# Interface substitutions in an antibody Fv against a protein adenylyltransferase

The target is a protein adenylyltransferase, or possibly one domain of it. The site spans a helix, the loop leading into it and neighboring strands, and mixes hydrophobic with acidic side chains.

Target sequence: MKSADEIRKILRECLPEIQKKYGVTSIGIFGSYARGEAAPASDIDIIVEFDKPIGWELVDLADYLESRLHHNVDLVIRRSLHPLIRDTILAEVQYA

Starting Fv: VH: EVQLVQSGAEVKKPGESLKISCKGSGYTFTVRLIGWVRQMPGKGLEWMGYITPGSGNARYSEKFKVQVTISADKSISTAYLQWSSLKASDTAMYYCARLGDANRMHKYLDVWGQGTLVTVSS VL: DIVMTQTPLSLSVTPGQPASISCRSSQSLVLLFDLNLLHWYLQKPGQSPQLLIYEASNRASGVPDRFSGSGSGTDFTLKISRVEAEDVGVYYCMQSVRYPPTFGQGTKVEIK

A model of the two together, with the target as the first chain:
Amino acid sequence: MKSADEIRKILRECLPEIQKKYGVTSIGIFGSYARGEAAPASDIDIIVEFDKPIGWELVDLADYLESRLHHNVDLVIRRSLHPLIRDTILAEVQYA
Amino acid sequence: EVQLVQSGAEVKKPGESLKISCKGSGYTFTVRLIGWVRQMPGKGLEWMGYITPGSGNARYSEKFKVQVTISADKSISTAYLQWSSLKASDTAMYYCARLGDANRMHKYLDVWGQGTLVTVSS
Amino acid sequence: DIVMTQTPLSLSVTPGQPASISCRSSQSLVLLFDLNLLHWYLQKPGQSPQLLIYEASNRASGVPDRFSGSGSGTDFTLKISRVEAEDVGVYYCMQSVRYPPTFGQGTKVEIK
């Protein structure tokens, strides 16, 4: 089971490709992995922002990140966060 | 008012090429994706693919990826659907449609063009 | 591809009576935060499709409140509380959770 630092290192290595291919401007982790509370079955919660309109590339990006992390990923767009949970999630995010 | 206006009906023969158009107005063309939907006579709706007008990148459904080309000219707010060699089985109504908020995962078709009837017969 | 199955395929309704259309998917249409990416369109005779309901239960702008959508996961329902003559046409459900988006076969609604 990877630590938050190990996950962030992998995301940092991916960032040039996902910026170029998808227009990702930031990527980070939150949730149980960011808090160091993950169980082996926990998905890795990942938050992203984009600089351009996207289609179904979000699903493609999630698949790519799962292959690089060898673990299930829940991918969320920052501006799509529900207002009631936004501040809580953003307070715990660890960006790559 | 947001509108998508398509080019007029076409009657063609097998083997001919064709390019039909979909012009957007009433919004900034590059902030939304444009999809193409086919409806064969008496049949339901089929997704063909979409284009990101700002980048010009197109994505196709597997069924259509070698049969058509999807493109756009953002300088005139227009998307295109193109065949290099029409077949009789291409006879159908073709719709363009705008996807909703492109910065969200929420993909639904909020504005539709009026359709372009393409008839391919000997 | 996700298969969308509509029932019934044809529906004949007395004006003023309710109508109900079912849409079932081969996979869950739920995405993050219980968002159901299932949409309903109406194609009136001789017209383009028009959006009725997005994300399972939200009425599109200008859609009368006699139309309502419900359901989650794999089972969804469109209801018309009182069918009017202008509601005649073919109703399609569409999923957009996975590429390619896919439509149901359509349900033709007629007035008898």
């Amino acid at each position: 089971m990877k630590s938050a630092d190990e996950i962030r290192k992998i995301l940092r290595e991916c960032l040039p490709e996902i910026q170029k291919k998808y227009g990702v401007t930031s990527i980070g982790i939150f949730g149980s992995y960011a808090r160091g509370e993950a169980a082996p079955a926990s998905d890795i919660d990942i938050i992203v922002e984009f600089d351009k309109p996207i289609g179904w590339e979000l699903v493609d990006l999630a698949d790519y990140l799962e292959s690089r992390l060898h673990h299930n990923v829940d991918l969320v767009i920052r501006r799509s966060l529900h207002p009631l949970i936004r501040d809580t999630i953003l307070a715990e995010v660890q960006y790559a | 008012e947001v509108q998508l206006v398509q080019s007029g009906a076409e009657v063609k023969k097998p083997g001919e090429s064709l390019k039909i158009s979909c012009k957007g107005s009433g919004y900034t063309f590059t902030v939304r994706l444009i999809g193409w939907v086919r409806q064969m006579p008496g049949k339901g709706l089929e997704w063909m693919g979409y284009i990101t007008p700002g980048s010009g990148n197109a994505r196709y459904s597997e069924k259509f990826k070698v049969q058509v080309t999807i493109s756009a000219d953002k300088s005139i707010s227009t998307a295109y659907l193109q065949w290099s060699s029409l077949k009789a089985s291409d006879t159908a109504m073709y719709y363009c449609a705008r996807l909703g908020d492109a910065n969200r995962m929420h993909k639904y078709l909020d504005v539709w063009g009026q359709g372009t009837l393409v008839t391919v017969s000997s | 591809d996700i298969v969308m199955t509509q029932t019934p395929l044809s529906l004949s309704v007395t004006p003023g009576q309710p109508a109900s259309i079912s849409c079932r998917s081969s996979q869950s249409l739920v995405l993050l935060f219980d968002l159901n990416l299932l949409h309903w369109y109406l194609q009136k005779p001789g017209q383009s499709p028009q959006l009725l309901i997005y994300e399972a239960s939200n009425r599109a702008s200008g859609v009368p409140d006699r139309f309502s959508g419900s359901g989650s996961g794999t089972d969804f329902t469109l209801k018309i509380s009182r069918v009017e003559a202008e509601d005649v046409g073919v109703y399609y459900c569409m999923q957009s959770v996975r590429y390619p988006p896919t439509f149901g076969q359509g349900t033709k609604v007629e007035i008898k």

Numbering runs sequentially along each chain and follows no antibody scheme. All structures and binding effects described here come from calculation, and none has been measured. Each step makes one substitution in the running best and is compared with it.

## Light-chain CDRs and the heavy-chain CDR-H2 edge

Step 1 is light-chain Ser96Thr in CDR-L3, where the serine backbone hydrogen-bonds to target Trp56. Predicted affinity is essentially unchanged, and serine stays. Threonine keeps the bond and adds packing against the tryptophan, so an extra methyl group appears to fit without offering much.

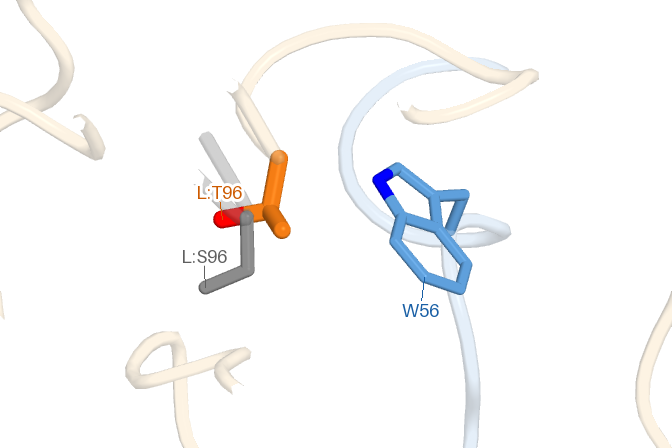
Light-chain Ser96Thr beside target Trp56, with the old side chain in gray, the new one in orange and the target in blue. Throughout, dashed lines are the polar contacts of just the one model drawn; some don't hold up in repeat predictions, and the text doesn't count them.

Step 2 is light-chain Leu32Phe in CDR-L1, where leucine only grazes target Asp74 and Leu75. Predicted affinity rises sharply, and the variant becomes the running best. Phenylalanine packs against both residues and reaches target Leu58 and Ala62, while light-chain Phe33 gains contact with target Asp74. The flat, nonpolar ring probably fills a space between helix and strand.

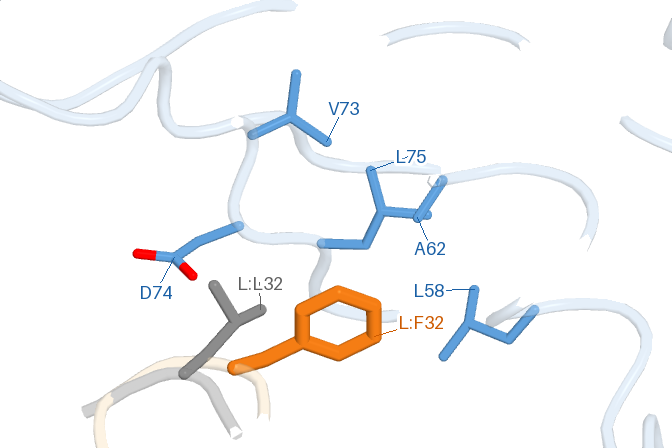
Light-chain Leu32Phe among target Leu58, Ala62, Asp74 and Leu75, with the old binder laid onto the new pose.

Step 3, heavy-chain Arg59Tyr, replaces a CDR-H2 residue that forms a salt bridge with target Asp60. The calculation finds little difference, and arginine is retained. Tyrosine lies against target Glu57 and hydrogen-bonds to it, which may offset the lost charge pair.

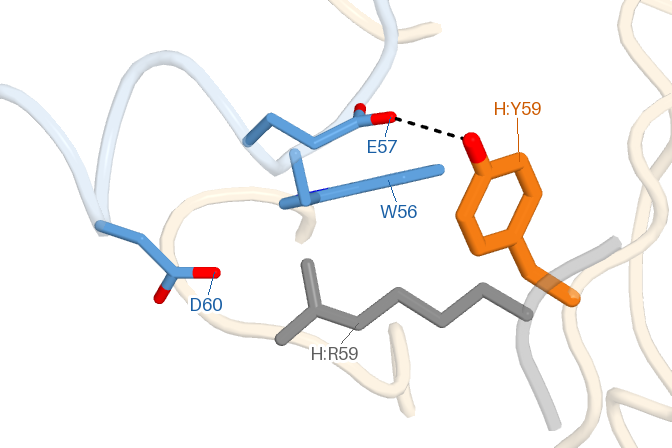
Heavy-chain Arg59Tyr with target Trp56, Glu57 and Asp60.

Step 4, light-chain Ser96Tyr, returns to the serine whose backbone bonds to target Trp56. It is strongly disfavored by the calculation and is dropped. No reliable pose emerges, so the new contacts are unknown, although a large ring plausibly lacks room where threonine fits.

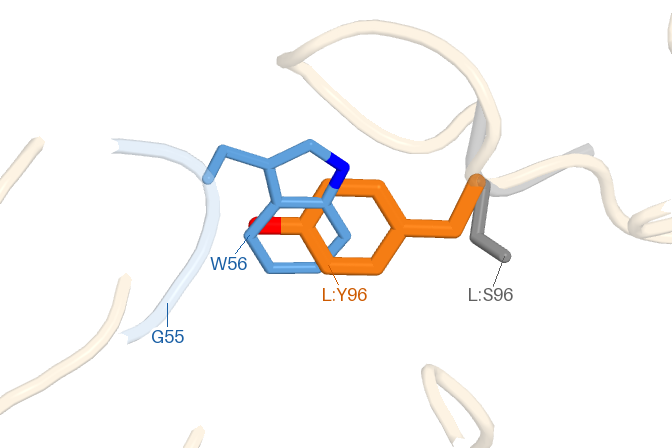
Light-chain Ser96Tyr laid onto the earlier design's pose, near target Gly55 and Trp56.

## The CDR3 loops

Step 5 is heavy-chain Arg104Gly in CDR-H3, where arginine makes marginal contact with target Ser80. The substitution is computed to be favorable and is carried forward. Glycine only brushes target Ile54, Gly55, Leu58 and Ile77, so direct contacts hardly explain the gain. Its flexibility may let the loop settle more comfortably.

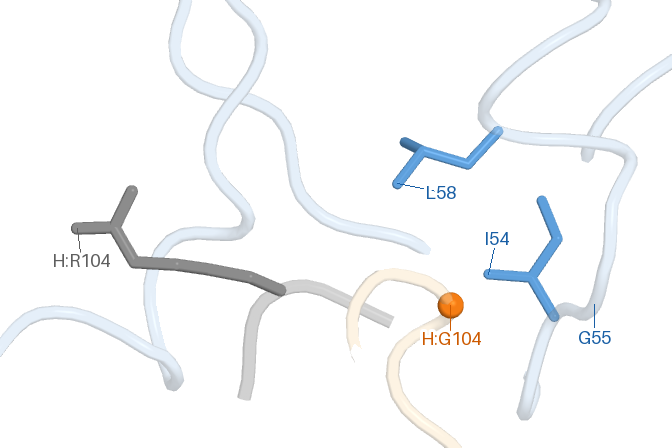
Heavy-chain Arg104Gly near target Ile54, Gly55 and Leu58, with the old binder laid onto the new pose.

In step 6, light-chain Val97Leu lengthens a CDR-L3 side chain at the fringe of target Trp56 and Val59. Predicted affinity falls, and valine stays. Leucine is equally peripheral, but a salt bridge that the running best makes between heavy-chain Arg59 and target Glu57 disappears. The cost may therefore be indirect.

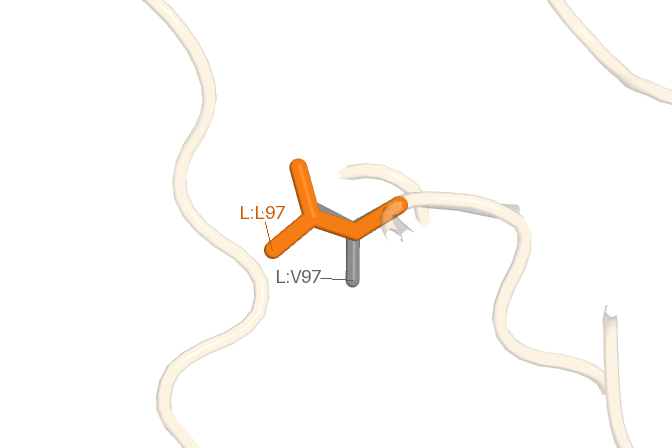
Light-chain Val97Leu, with no target residue close enough to be drawn.

Step 7 is heavy-chain Ala102Trp, at a CDR-H3 alanine just within reach of target Pro53 and Ile54. The computed effect is about neutral, and alanine is kept. Tryptophan rests against target Arg79, while heavy-chain Lys107 loses its packing with target Gly55, and these changes may cancel.

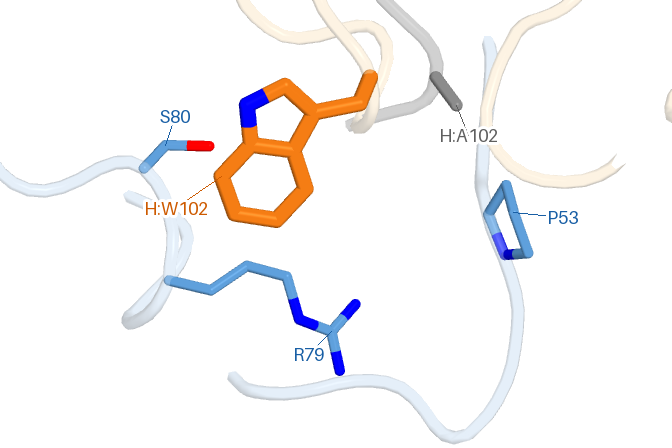
Heavy-chain Ala102Trp with target Pro53, Arg79 and Ser80.

## The CDR1 loops and CDR-H2

Step 8, heavy-chain Leu33Arg, alters a CDR-H1 leucine that packs against target Pro53 and Ile54. It is computed to be highly unfavorable, and leucine remains. Arginine forms a salt bridge with target Glu57, but heavy-chain Arg59 loses its own bridge to that residue. Packing is also lost between heavy-chain Tyr50 and target Gly55, and between light-chain Phe33 and target Asp74. The new charge pair seems merely to replace another, at the expense of nonpolar contact.

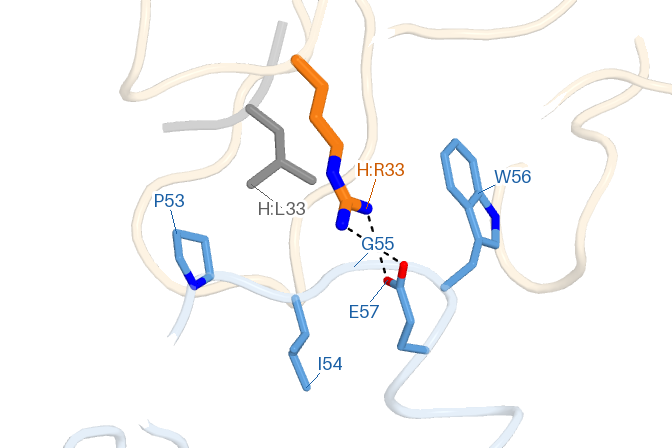
Heavy-chain Leu33Arg beside the target segment from Pro53 to Glu57.

Step 9, light-chain Phe32Tyr, adds a hydroxyl to the ring seated against target Leu58, Ala62, Asp74 and Leu75. Predicted affinity falls steeply, so phenylalanine stays. Tyrosine lies along target Asp74, Leu75 and Val76 and hydrogen-bonds to the Leu75 backbone, but no longer packs against the helix. Salt bridges from heavy-chain Arg59 to target Glu57 and from light-chain Arg98 to target Asp63 also vanish. The hydroxyl's need for a polar partner may draw the ring out of place.

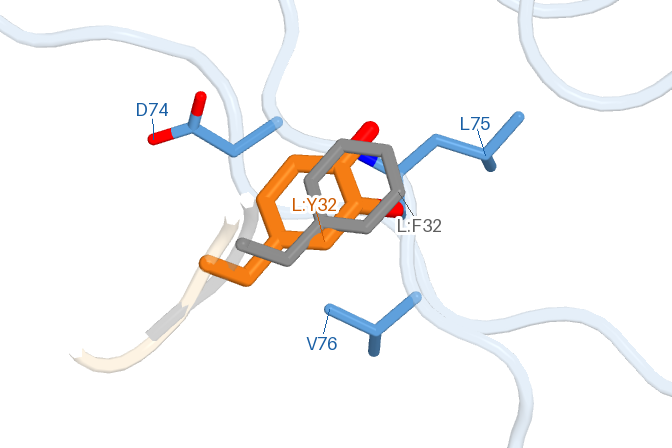
Light-chain Phe32Tyr near target Asp74, Leu75 and Val76, with the old binder laid onto the new pose.

Step 10 is heavy-chain Thr52Lys in CDR-H2, where threonine lightly touches target Pro53. The calculation strongly disfavors it, and it is set aside. The variant cannot be placed with confidence, so crowding or repulsion from nearby target Lys52 remains conjecture.

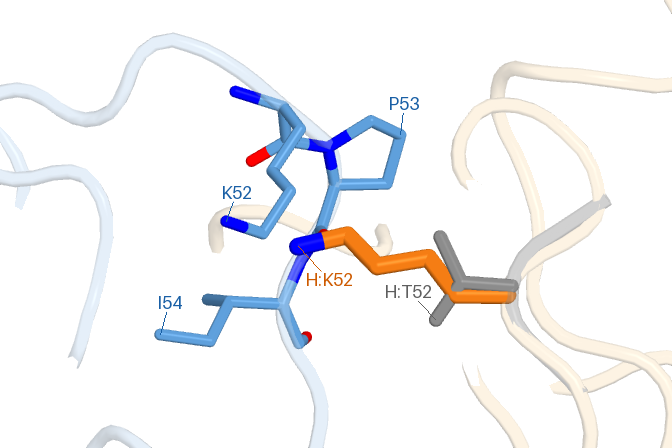
Heavy-chain Thr52Lys laid onto the earlier design's pose, near target Lys52, Pro53 and Ile54.

In step 11, light-chain Phe33Glu replaces a CDR-L1 ring that covers target Phe30, Asp45, Asp74 and Val76. The change is computed to be unfavorable and is not kept. Glutamate still packs against target Asp74 but brings negative charge close to both aspartates. Repulsion probably compounds the loss of aromatic packing.

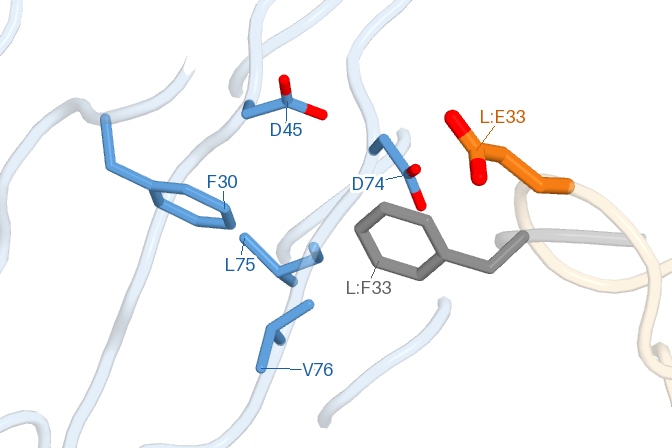
Light-chain Phe33Glu with target Phe30, Asp45, Asp74 and Val76.

Step 12, light-chain Phe33Asp, exchanges the same ring, on the same target patch, for a shorter acid. Predicted affinity falls sharply, and phenylalanine again remains. Aspartate sits near the like charge of target Asp74 without packing against it, and heavy-chain Arg59 loses its bridge to target Glu57. Repulsion with no compensating contact may explain the larger penalty.

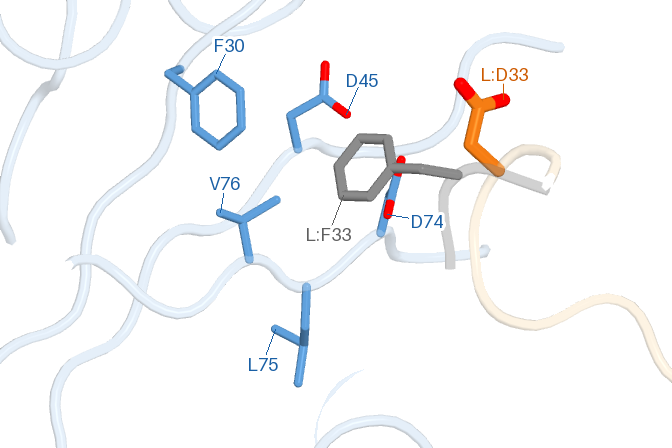
Light-chain Phe33Asp with target Phe30, Asp45, Asp74 and Val76.

## Residues facing the target helix

Step 13 is heavy-chain Lys107Ser in CDR-H3, where lysine lies against target Gly55 and Trp56. It is favored by the calculation and joins the running best. Serine keeps the tryptophan contact, heavy-chain Met105 gains packing with target Gly55 and Trp56, and heavy-chain Gly104 makes a backbone hydrogen bond to target Ser80. Although heavy-chain Tyr50 loses contact with target Gly55, the smaller residue appears to let CDR-H3 fit more closely.

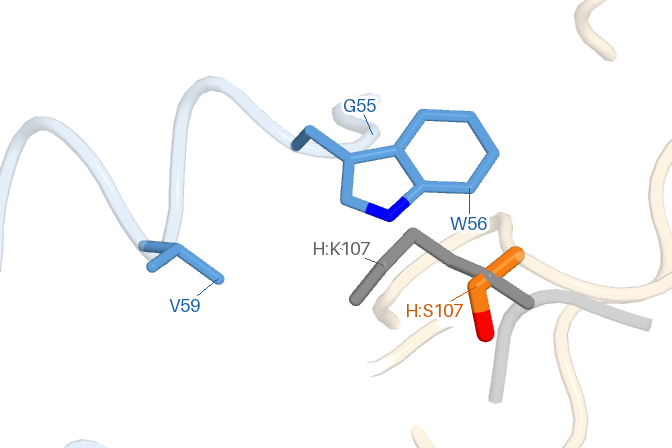
Heavy-chain Lys107Ser with target Gly55, Trp56 and Val59.

Step 14 is light-chain Ser96Asn, at a serine that now packs against target Trp56 as well as bonding to it through the backbone. The result is computed to be highly unfavorable, and serine is retained. Asparagine still touches and hydrogen-bonds to the tryptophan, but the backbone bond is gone. Heavy-chain Leu33, Gly104 and Met105 lose contacts with target Pro53, Ser80 and Gly55, respectively. Taken with threonine and tyrosine, this suggests a tight position that suits small hydroxyl side chains.

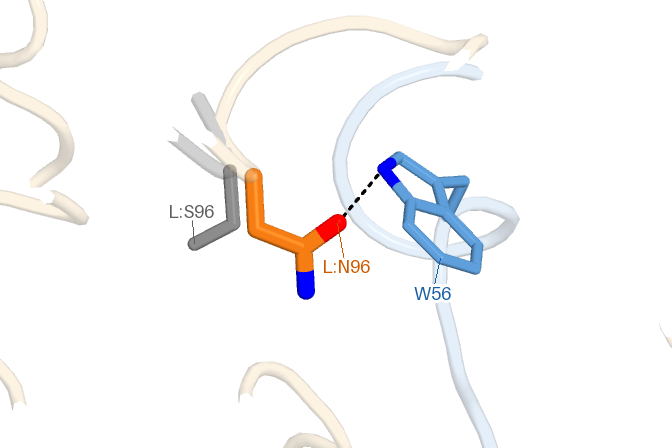
Light-chain Ser96Asn beside target Trp56.

Step 15, light-chain Phe32Ile, substitutes a branched aliphatic group for the ring touching target Leu58, Ala62, Asp74 and Leu75. Predicted affinity falls by a wide margin, and the ring stays. Isoleucine packs only against target Val76. Light-chain Phe33 loses its packing with target Asp45 and its backbone bond to target Asp74, and heavy-chain Gly104 loses its bond to target Ser80. As with leucine, hydrophobicity without the ring's reach seems insufficient.

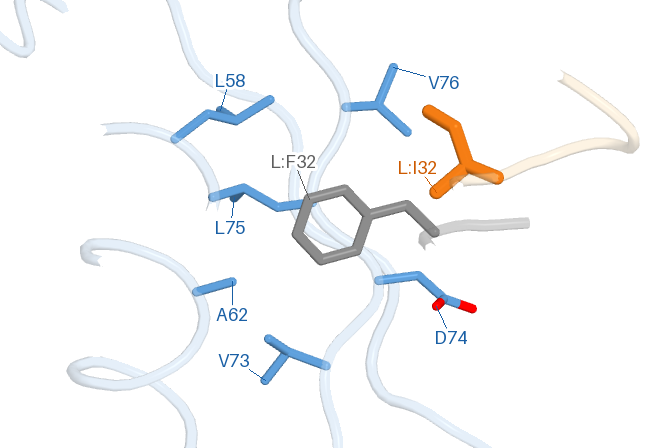
Light-chain Phe32Ile among target Leu58, Ala62, Asp74, Leu75 and Val76.

In step 16, light-chain Arg98Trp replaces a CDR-L3 arginine that rests on target Val59 and pairs with target Asp63. It is strongly disfavored by the calculation and is discarded. The new ring only skims target Trp56. Heavy-chain Tyr50 and Asn103 gain contacts, whereas heavy-chain Gly104 and Met105 lose some. That exchange apparently cannot make up for arginine's combined charge and packing.

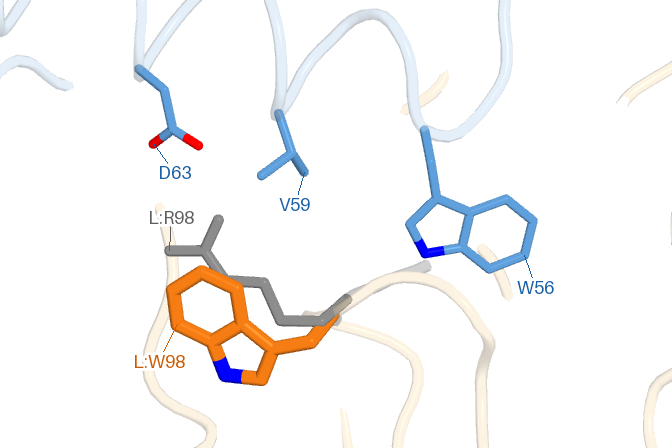
Light-chain Arg98Trp with target Trp56, Val59 and Asp63.

Step 17 is heavy-chain Tyr50Arg in CDR-H2, where tyrosine packs against target Trp56 and Glu57 and hydrogen-bonds to the latter. Predicted affinity falls greatly, and tyrosine is kept. No dependable pose is available to explain this, but a positive charge near the glutamate may be a poor replacement for the ring's fit.

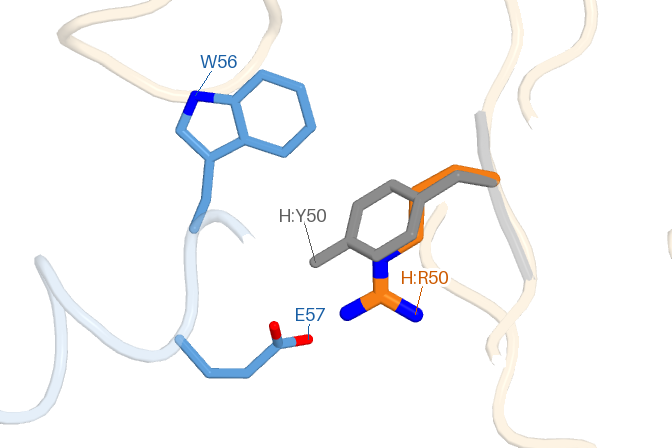
Heavy-chain Tyr50Arg laid onto the earlier design's pose, near target Trp56 and Glu57.

## The assembled interface

The best design overall carries light-chain Leu32Phe with heavy-chain Arg104Gly and Lys107Ser. Its predicted binding is far better than that of the starting Fv, and its interface is modelled with confidence.

Final Fv: VH: EVQLVQSGAEVKKPGESLKISCKGSGYTFTVRLIGWVRQMPGKGLEWMGYITPGSGNARYSEKFKVQVTISADKSISTAYLQWSSLKASDTAMYYCARLGDANGMHSYLDVWGQGTLVTVSS VL: DIVMTQTPLSLSVTPGQPASISCRSSQSLVLFFDLNLLHWYLQKPGQSPQLLIYEASNRASGVPDRFSGSGSGTDFTLKISRVEAEDVGVYYCMQSVRYPPTFGQGTKVEIK

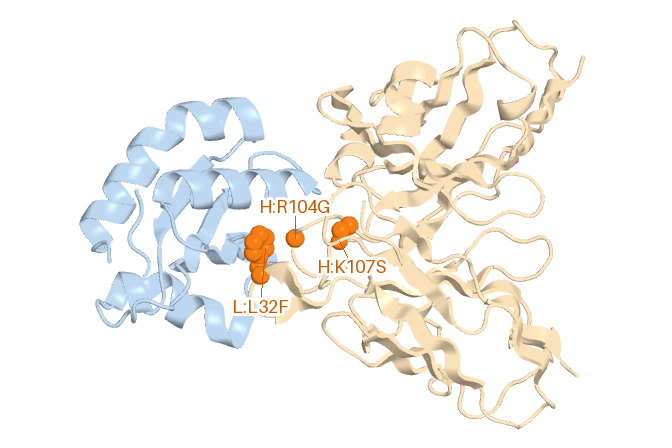
The whole final complex, with the target in pale blue, the binder in pale orange and side chains that differ from the start as orange spheres.

The predictions favor a binder that encloses target Trp56, here with heavy-chain Trp47, Tyr50, Leu99, Met105 and Ser107 and light-chain Ser96, Tyr99 and Pro101. Small residues suit parts of this region: serine or threonine at light-chain 96, serine at heavy-chain 107 and glycine nearby at heavy-chain 104. Phenylalanine is preferred at light-chain 32, where it spans helix and strand, and at light-chain 33, where it covers a partly acidic patch. Heavy-chain Leu33 supplies nonpolar contact with target Pro53. Light-chain Arg98 and heavy-chain Arg59 meet the acids of the helix, although tyrosine serves about equally at the latter position.

The predictions disfavor acids facing target Asp45 and Asp74, tyrosine or aliphatic residues at light-chain 32, larger side chains at light-chain 96 and 97, and tryptophan at light-chain 98. They also disfavor long basic residues at heavy-chain 33, 50 and 52. Despite the site's acidity, they favor preserving close packing over adding positive charge.